Client: A glutamate sits on a strand of my target, a class I glutamine amidotransferase, in a site that also has acidic loops and a nonpolar patch. How does my antibody Fv meet it?

The target sequence is: MAGEIPLLGVCLGHQAVCEVYGGTVTYAKALMHGKTSRAEVVGRHPLFTGMPDCFDVGRYHSLAVAPETLPNELEVLAVADDGEIMAVGHKEKAVYGLQFHPESILTPNGPDIIRNFLRM

The starting Fv is: VH: QVQLVQSGAEVKKPGSSVKVSCKASGYTFTEYSISWVRQAPGQGLEWMGRILLLFRIINYAQKFQGRVTITADKSTSTAYMELSSLRSEDTAVYYCARSLSPFLVRSGLAYWGQGTTVTVSS VL: QSVLTQPPSASGTPGQRVTISCSGSSSIREETPINWYQQLPGTAPKLLIYDNNKRPRGVPDRFSGSKSGTSASLAISGLQSEDEADYYCAAAIGPYGEIVFGGGIKLTVL

Co-folded model of the target and the binder:
């Protein structure tokens, strides 16, 4: 199914996307228990169209992708100020992952990200 | 102590390439970006690109896309900038500079190398 | 079409307060942080102000920064002869965080 229909993995789904392509999920640098982080967009991508370059994200996870293990098929699209990867995209297929929750009240710009995904 | 030490001055002919090195010490090399910034004689600062190894981020300024290659060697903590198809307008001092913050690419450039003079002349 | 525009020069006398300006184009948003660099003659640039108004360790508090809308200012109080230098404003713009510098302003201390 990947690459034939657009796919967005959120939180556990993001981790699964990373593992499918050979990345390693391990303990995050910090336990995130309904906390806000500042995320920075690090690549031009339609998923973030109209978004500010930096925005708040709601995080609810104890696991994260180890950055040094990110597979070559995936590129980093956003990073939190603690160094955790917040978003990935496949270089060729319409497959994306968000470690944060775009539906959370702690992610005010989340609806814009979801609308961007649905327009793809 | 964060330190960036660059390779020595170079004199090059038009059409050739130059590769400048930047040896980093005093911090976790893969966690901070290194940018390349040049300054032609009597001119301002011009950003050329950056590398941040942890996330495999390499970005180039549009002006240099296709002529500049930025690489790094994790085992020696050394970044490189190679500029090809040199012209006289490429005569400049080339600086490497490390970001202030780890992980992020939008922070200021807090630590600078001493600069490498590249002269392109016929 | 400069993204950041600075006047080419400014001057002041020892002990004065001087203000150095930086005007942003539409590429500079209100939330876009502005950094400042000092470049003494014959030396590499030095980060002087980051995130509009924060000073790195070792920068004296007589240097201060501010931003209003898309325009930024660097103020130097108690001007000293050692402050004679070029001053650049800078920002990271766009989704890749491309760094743009202003054209620089030469400050002369008379």
């Amino acid at each position: 199914m990947a690459g034939e229909i657009p796919l967005l993995g959120v939180c556990l789904g993001h981790q699964a996307v990373c593992e499918v392509y050979g990345g390693t999920v391990t303990y995050a640098k910090a336990l995130m228990h309904g906390k806000t982080s500042r995320a920075e967009v690090v690549g031009r991508h339609p998923l973030f169209t109209g978004m500010p370059d930096c925005f708040d994200v709601g995080r609810y996870h104890s696991l994260a992708v180890a950055p040094e293990t990110l597979p070559n098929e995936l590129e980093v699209l956003a990073v939190a100020d603690d160094g955790e990867i917040m978003a990935v995209g496949h270089k060729e297929k319409a497959v994306y992952g968000l470690q944060f929750h775009p539906e959370s009240i702690l992610t005010p710009n989340g609806p814009d990200i979801i609308r961007n995904f649905l327009r793809m | 102590q964060v330190q960036l030490v660059q390779s020595g001055a170079e004199v090059k002919k038009p059409g050739s390439s130059v590769k400048v090195s930047c040896k980093a010490s005093g911090y976790t090399f893969t966690e901070y970006s290194i940018s390349w910034v040049r300054q032609a004689p009597g001119q301002g600062l011009e950003w050329m690109g950056r590398i941040l190894l942890l996330f495999r981020i390499i970005n180039y300024a549009q002006k240099f896309q296709g002529r500049v290659t930025i690489t790094a060697d994790k085992s020696t903590s050394t970044a490189y900038m190679e500029l090809s198809s040199l012209r006289s307008e490429d005569t400049a001092v080339y600086y490497c500079a490390r970001s202030l913050s780890p992980f992020l690419v939008r922070s200021g450039l807090a630590y600078w190398g001493q600069g490498t003079t590249v002269t392109v002349s016929s | 079409q400069s993204v950041l525009t600075q006047p080419p020069s400014a001057s002041g006398t020892p002990g004065q307060r001087v203000t150095i300006s930086c005007s942003g184009s539409s590429s500079i948003r209100e939330e876009t942080p502005i950094n400042w660099y000092q470049q003494l003659p014959g030396t590499a640039p030095k980060l002087l102000i980051y995130d509009n108004n924060k000073r790195p360790r070792g920068v004296p508090d007589r240097f201060s920064g501010s931003k209003s809308g898309t325009s930024a200012s660097l103020a130097i109080s108690g001007l000293q002869s050692e402050d004679e230098a070029d001053y650049y404003c800078a920002a990271a713009i766009g989704p890749y965080g491309e760094i743009v510098f202003g054209g620089g302003i030469k400050l002369t201390v008379l």

Consultant: That glutamate is E40, numbering sequentially along each chain, as I also do for the antibody's heavy chain (HC) and light chain (LC). CDR-H3 meets target E40 and the acidic loops, CDR-H2 covers the patch around P67, and CDR-L3 rests against G43 and R44. All structures and changes in binding here come from computation, not measurement.

Client: Is binding better after HC R106H, or not?

Consultant: Not. It's predicted to be far worse. In CDR-H3, HC R106 forms salt bridges with target E40 and D53, packs against both, and makes backbone hydrogen bonds involving E40 and V41. Histidine is shorter and mostly uncharged, so it probably cannot span those carboxylates, though the variant has no reliable structure to show this.

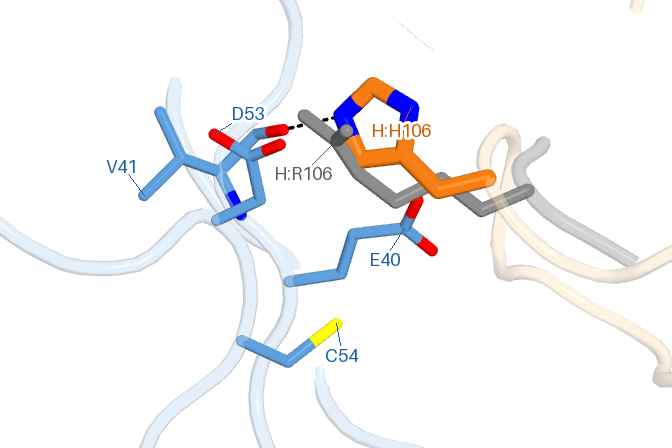
HC R106H beside target E40, V41 and D53, with the old side chain gray, the new one orange and target residues blue. The close-ups each come from a single predicted structure, whose polar contacts are dashed; the text counts only contacts that most of the models share.

Client: Summarise what HC R106G does to binding.

Consultant: Greatly reduced binding, by prediction. Glycine retains a backbone that could bond to target E40, but removes the charge and side-chain packing, and may loosen the loop. The antibody can no longer be placed with confidence.

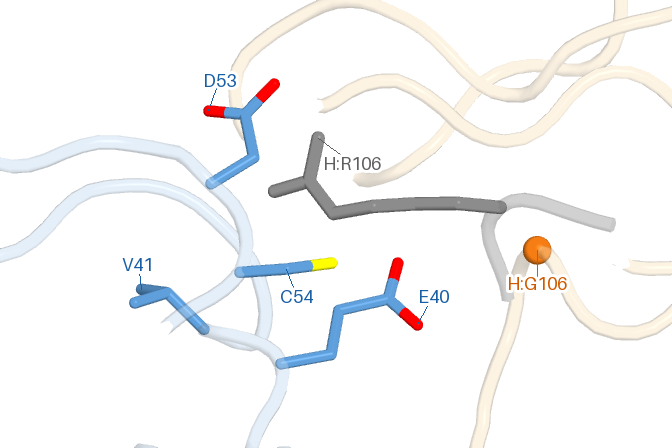
HC R106G with target E40, V41 and D53.

Client: Would you keep LC E31D or drop it?

Consultant: Either way; predicted binding hardly shifts. This CDR-L1 glutamate only grazes target P52, as does the shorter aspartate. A conservative substitution at the rim seems to matter little, and the parent sequence, meaning the best so far, retains LC E31.

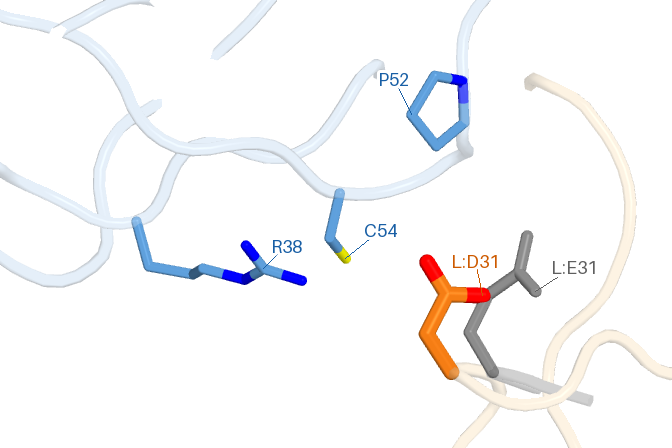
LC E31D with target R38, P52 and C54.

Client: Is LC G94D bad news for binding?

Consultant: Yes, it's expected to weaken binding. LC G94 in CDR-L3 just brushes target D53. An aspartate would bring negative charge toward that carboxylate and restrict the backbone more than glycine does. Either could explain the loss, but the variant's contacts are uncertain.

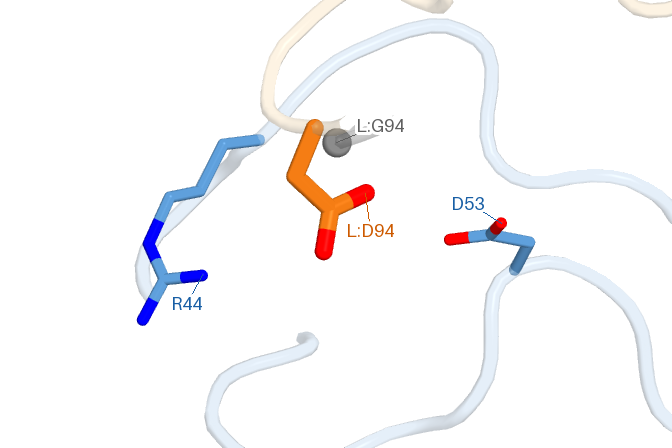
LC G94D with target R44 and D53.

Client: Does binding improve with HC L54G?

Consultant: No, it's modelled as far worse. HC L54 in CDR-H2 lies against target P67, whose ring offers a nonpolar surface in a helix. No dependable arrangement emerges with glycine. I infer that losing this packing, perhaps along with some loop rigidity, is costly.

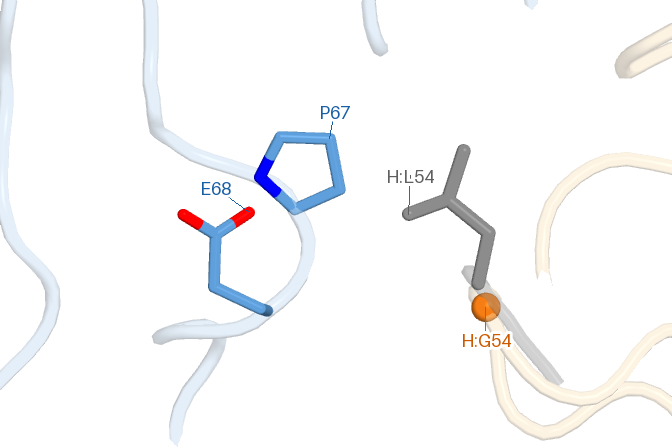
HC L54G with target P67 and E68.

Client: What is the consequence of the next step, HC F103L?

Consultant: Sharply reduced predicted binding. The ring of HC F103 in CDR-H3 rests on the target loop at D82 and G83. Glycine leaves the backbone there accessible to a flat ring, and branched leucine may fit it poorly. How the variant sits is unresolved.

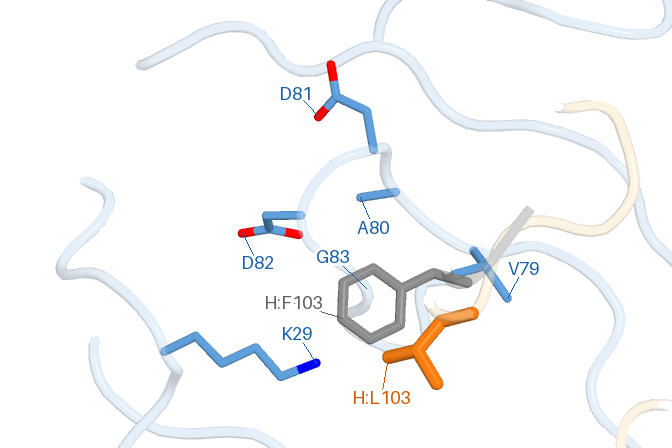
HC F103L with target D81, D82 and G83.

Client: Keep or drop HC R56Y?

Consultant: Drop it; computed binding suffers badly. HC R56 reaches from CDR-H2 to hydrogen-bond with target N72 and the backbone of L70. Tyrosine can donate a hydrogen bond too, but its rigid ring probably cannot follow arginine's path to that loop. There is no trustworthy model of its contacts.

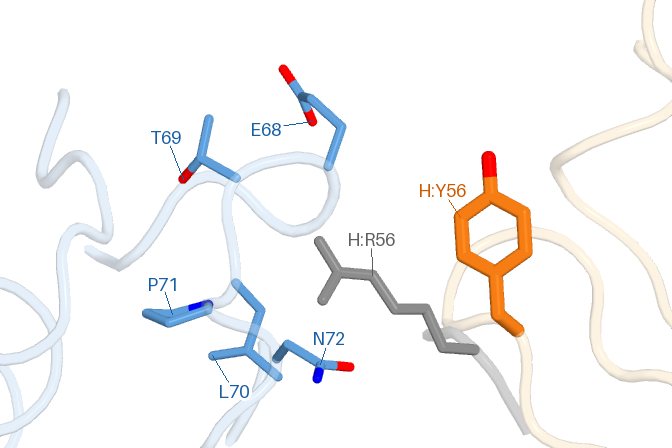
HC R56Y with target L70, P71 and N72.

Client: Is HC F55Y bad news?

Consultant: No, it's very good news: predicted binding is far better. HC F55 in CDR-H2 nestles among target P67, V76, V79, G83 and I85. Tyrosine preserves the packing on the proline, valines and isoleucine, and hydrogen-bonds to the G83 backbone. Neighbouring HC R56 also gains a hydrogen bond to the backbone of target P71. The likely benefit is a hydroxyl that finds a polar partner while the ring still covers the nonpolar patch. HC Y55 joins the parent sequence.

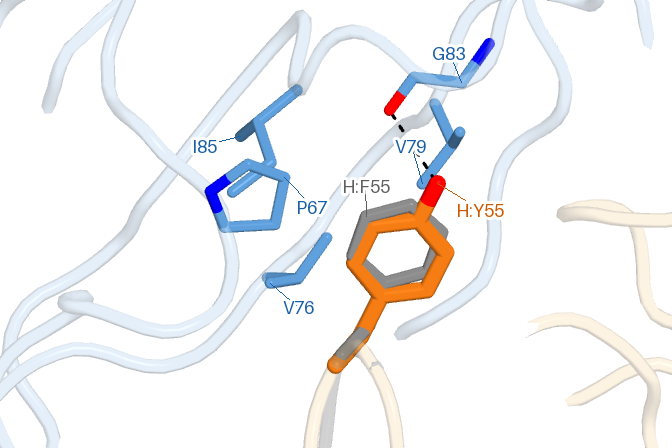
HC F55Y with target P67, V76, V79, G83 and I85.

Client: On that background, is binding better after HC F103M?

Consultant: No, the prediction is far worse. Methionine is hydrophobic and flexible, but lacks the flat face that phenylalanine lays on target D82 and G83. The complex is too uncertain to inspect, so shape is only a plausible explanation.

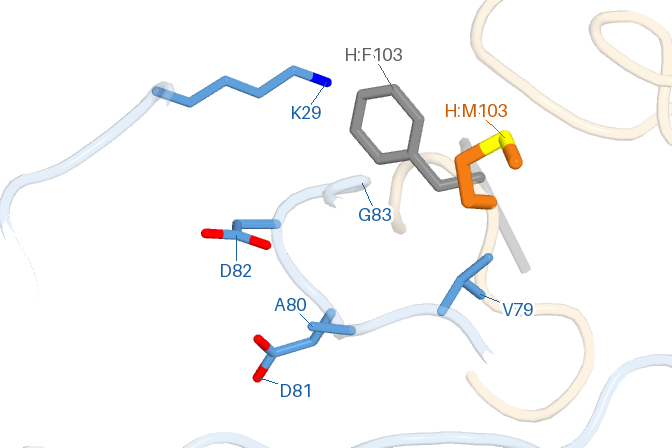
HC F103M with target D81, D82 and G83.

Client: Sum up the effect of HC F103V.

Consultant: Much weaker modelled binding, with no convincing placement on the target. Valine is short and probably cannot cover target D82 and G83 as the ring does. Together with leucine and methionine, it suggests that hydrophobicity alone is insufficient here.

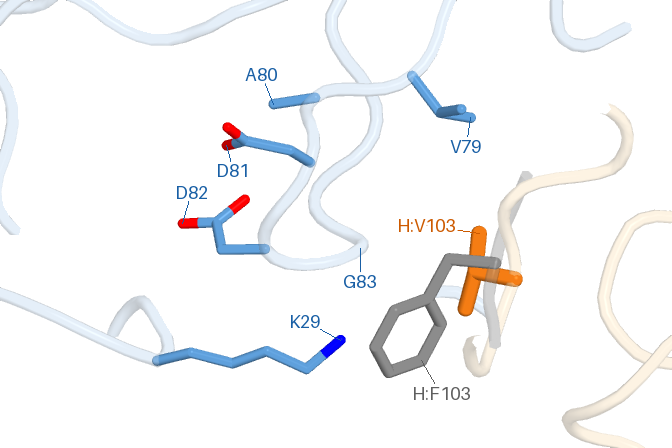
HC F103V with target D81, D82 and G83.

Client: Would you keep LC Y96W?

Consultant: It makes little difference; computed binding stays about level. Tyrosine and tryptophan at this CDR-L3 position both lean on target G43 and R44. The larger ring finds no new partner, and the parent sequence stays as it is.

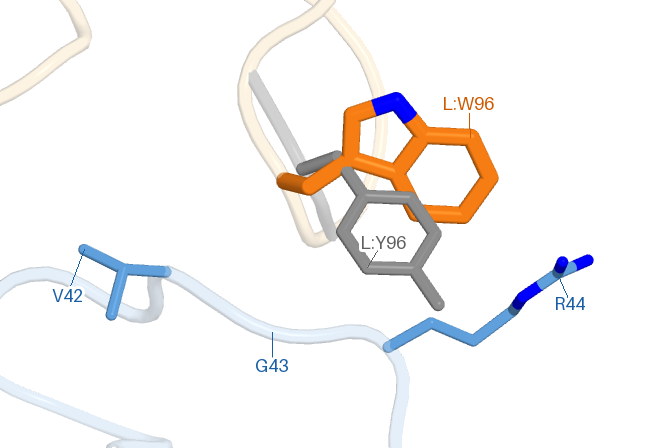
LC Y96W with target V42, G43 and R44.

Client: Is LC Y96E bad news for the antibody?

Consultant: No, it's good news; binding is predicted to improve. Glutamate keeps tyrosine's contact with target G43 but loses the packing on R44. Elsewhere, HC R106 trades its backbone hydrogen bond to target E40 for salt bridging with that residue. Negative charge near target R44 may help, but no salt bridge appears between them, so the contacts don't fully explain the gain. LC E96 is carried forward.

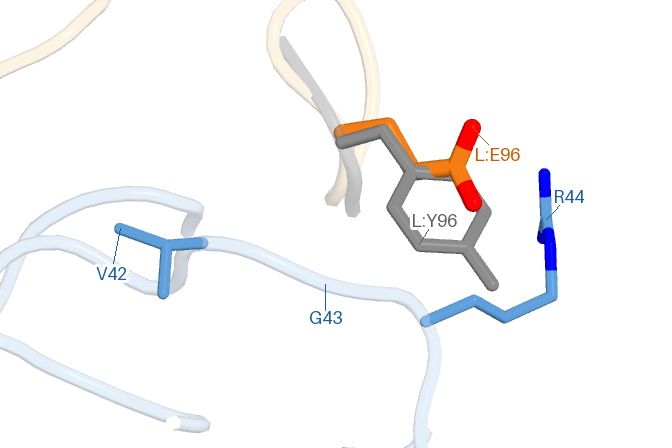
LC Y96E with target V42, G43 and R44.

Client: Is binding any better after HC R106N?

Consultant: No, it's expected to be far worse. In the parent sequence, arginine pairs with target E40 and D53 and bonds to the V41 backbone. Asparagine's contacts cannot be assigned reliably, but it is short and neutral. As with histidine and glycine, lost reach and charge are the likely causes.

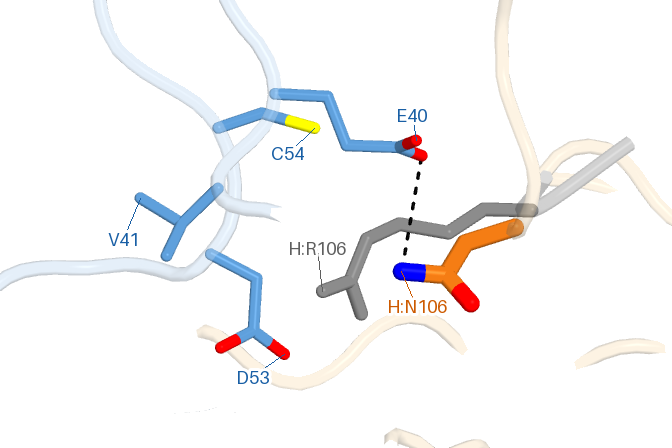
HC R106N with target E40, V41 and D53.

Client: Summarise the step to HC V105I.

Consultant: Enhanced binding, according to the prediction. In the current parent sequence, this CDR-H3 valine makes only glancing contact with target E40. Isoleucine packs against target V42 and makes the backbone hydrogen bond to E40 that valine has in the starting design. Its extra carbon may help seat the loop against the strand. HC R106 loses its salt bridge to target D53, apparently an affordable cost, and HC I105 enters the parent sequence.

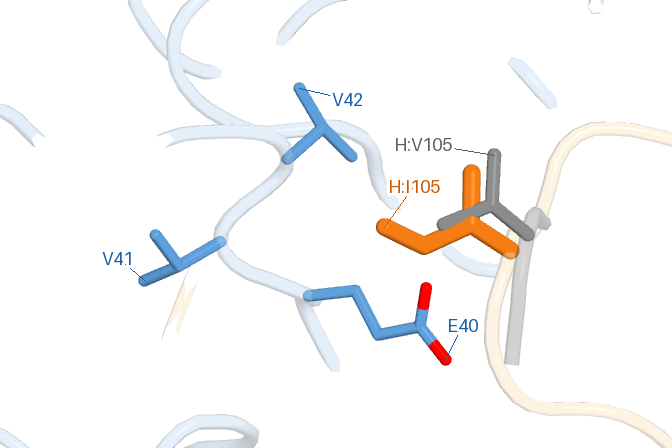
HC V105I with target E40, V41 and V42.

Client: Would you keep HC Y55L or drop it?

Consultant: Drop it; predicted binding falls steeply. Leucine still touches target V76, V79 and I85, but loses tyrosine's packing on P67 and its hydrogen bond to the G83 backbone. Covering only part of the patch, without the polar anchor, seems inadequate.

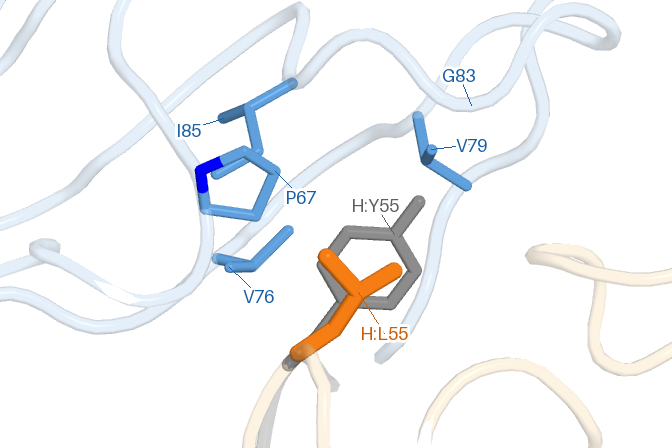
HC Y55L with target P67, V76, V79, G83 and I85.

Client: Which design comes out best overall?

Consultant: The one combining the substitutions HC F55Y, HC V105I and LC Y96E. It is predicted to bind far better than the start, and its interface is modelled with confidence. Some contacts vary between models: here LC E96 does pack on target R44, HC R106 has its backbone hydrogen bond to target E40 again, and HC R56 bonds only to target L70.

Its sequence is: VH: QVQLVQSGAEVKKPGSSVKVSCKASGYTFTEYSISWVRQAPGQGLEWMGRILLLYRIINYAQKFQGRVTITADKSTSTAYMELSSLRSEDTAVYYCARSLSPFLIRSGLAYWGQGTTVTVSS VL: QSVLTQPPSASGTPGQRVTISCSGSSSIREETPINWYQQLPGTAPKLLIYDNNKRPRGVPDRFSGSKSGTSASLAISGLQSEDEADYYCAAAIGPEGEIVFGGGIKLTVL

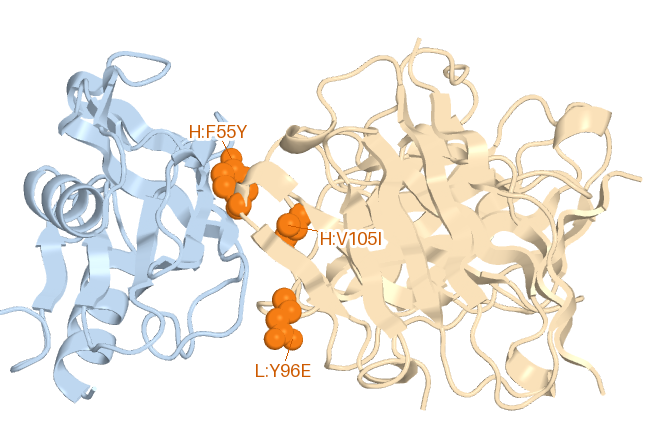
The whole final complex, with the target pale blue, the antibody pale orange, and HC Y55, HC I105 and LC E96 as orange spheres.

Client: So what does this target want from a binder?

Consultant: The predictions favor an interface carried mainly by the HC loops. In CDR-H2, they favor tyrosine at HC 55, covering the target's nonpolar patch and bonding to the G83 backbone. It is flanked by HC L54 on target P67 and by a long hydrogen-bond donor, HC R56, reaching target L70.

In CDR-H3, they favor the aromatic HC F103 against target D82 and G83, isoleucine over valine at HC 105 to reach target V42, and the long, positive HC R106 at target E40. HC I57, HC L104 and LC P95 also make contacts, but their preferences are untested.

LC 96 is more tolerant, with glutamate favored over tyrosine or tryptophan beside target G43 and R44, and LC 31 accepts either acidic residue. The predictions argue against aliphatic replacements for the rings at HC 55 and 103, glycine at HC 54, tyrosine at HC 56, shorter neutral residues at HC 106, and aspartate at LC 94 beside target D53.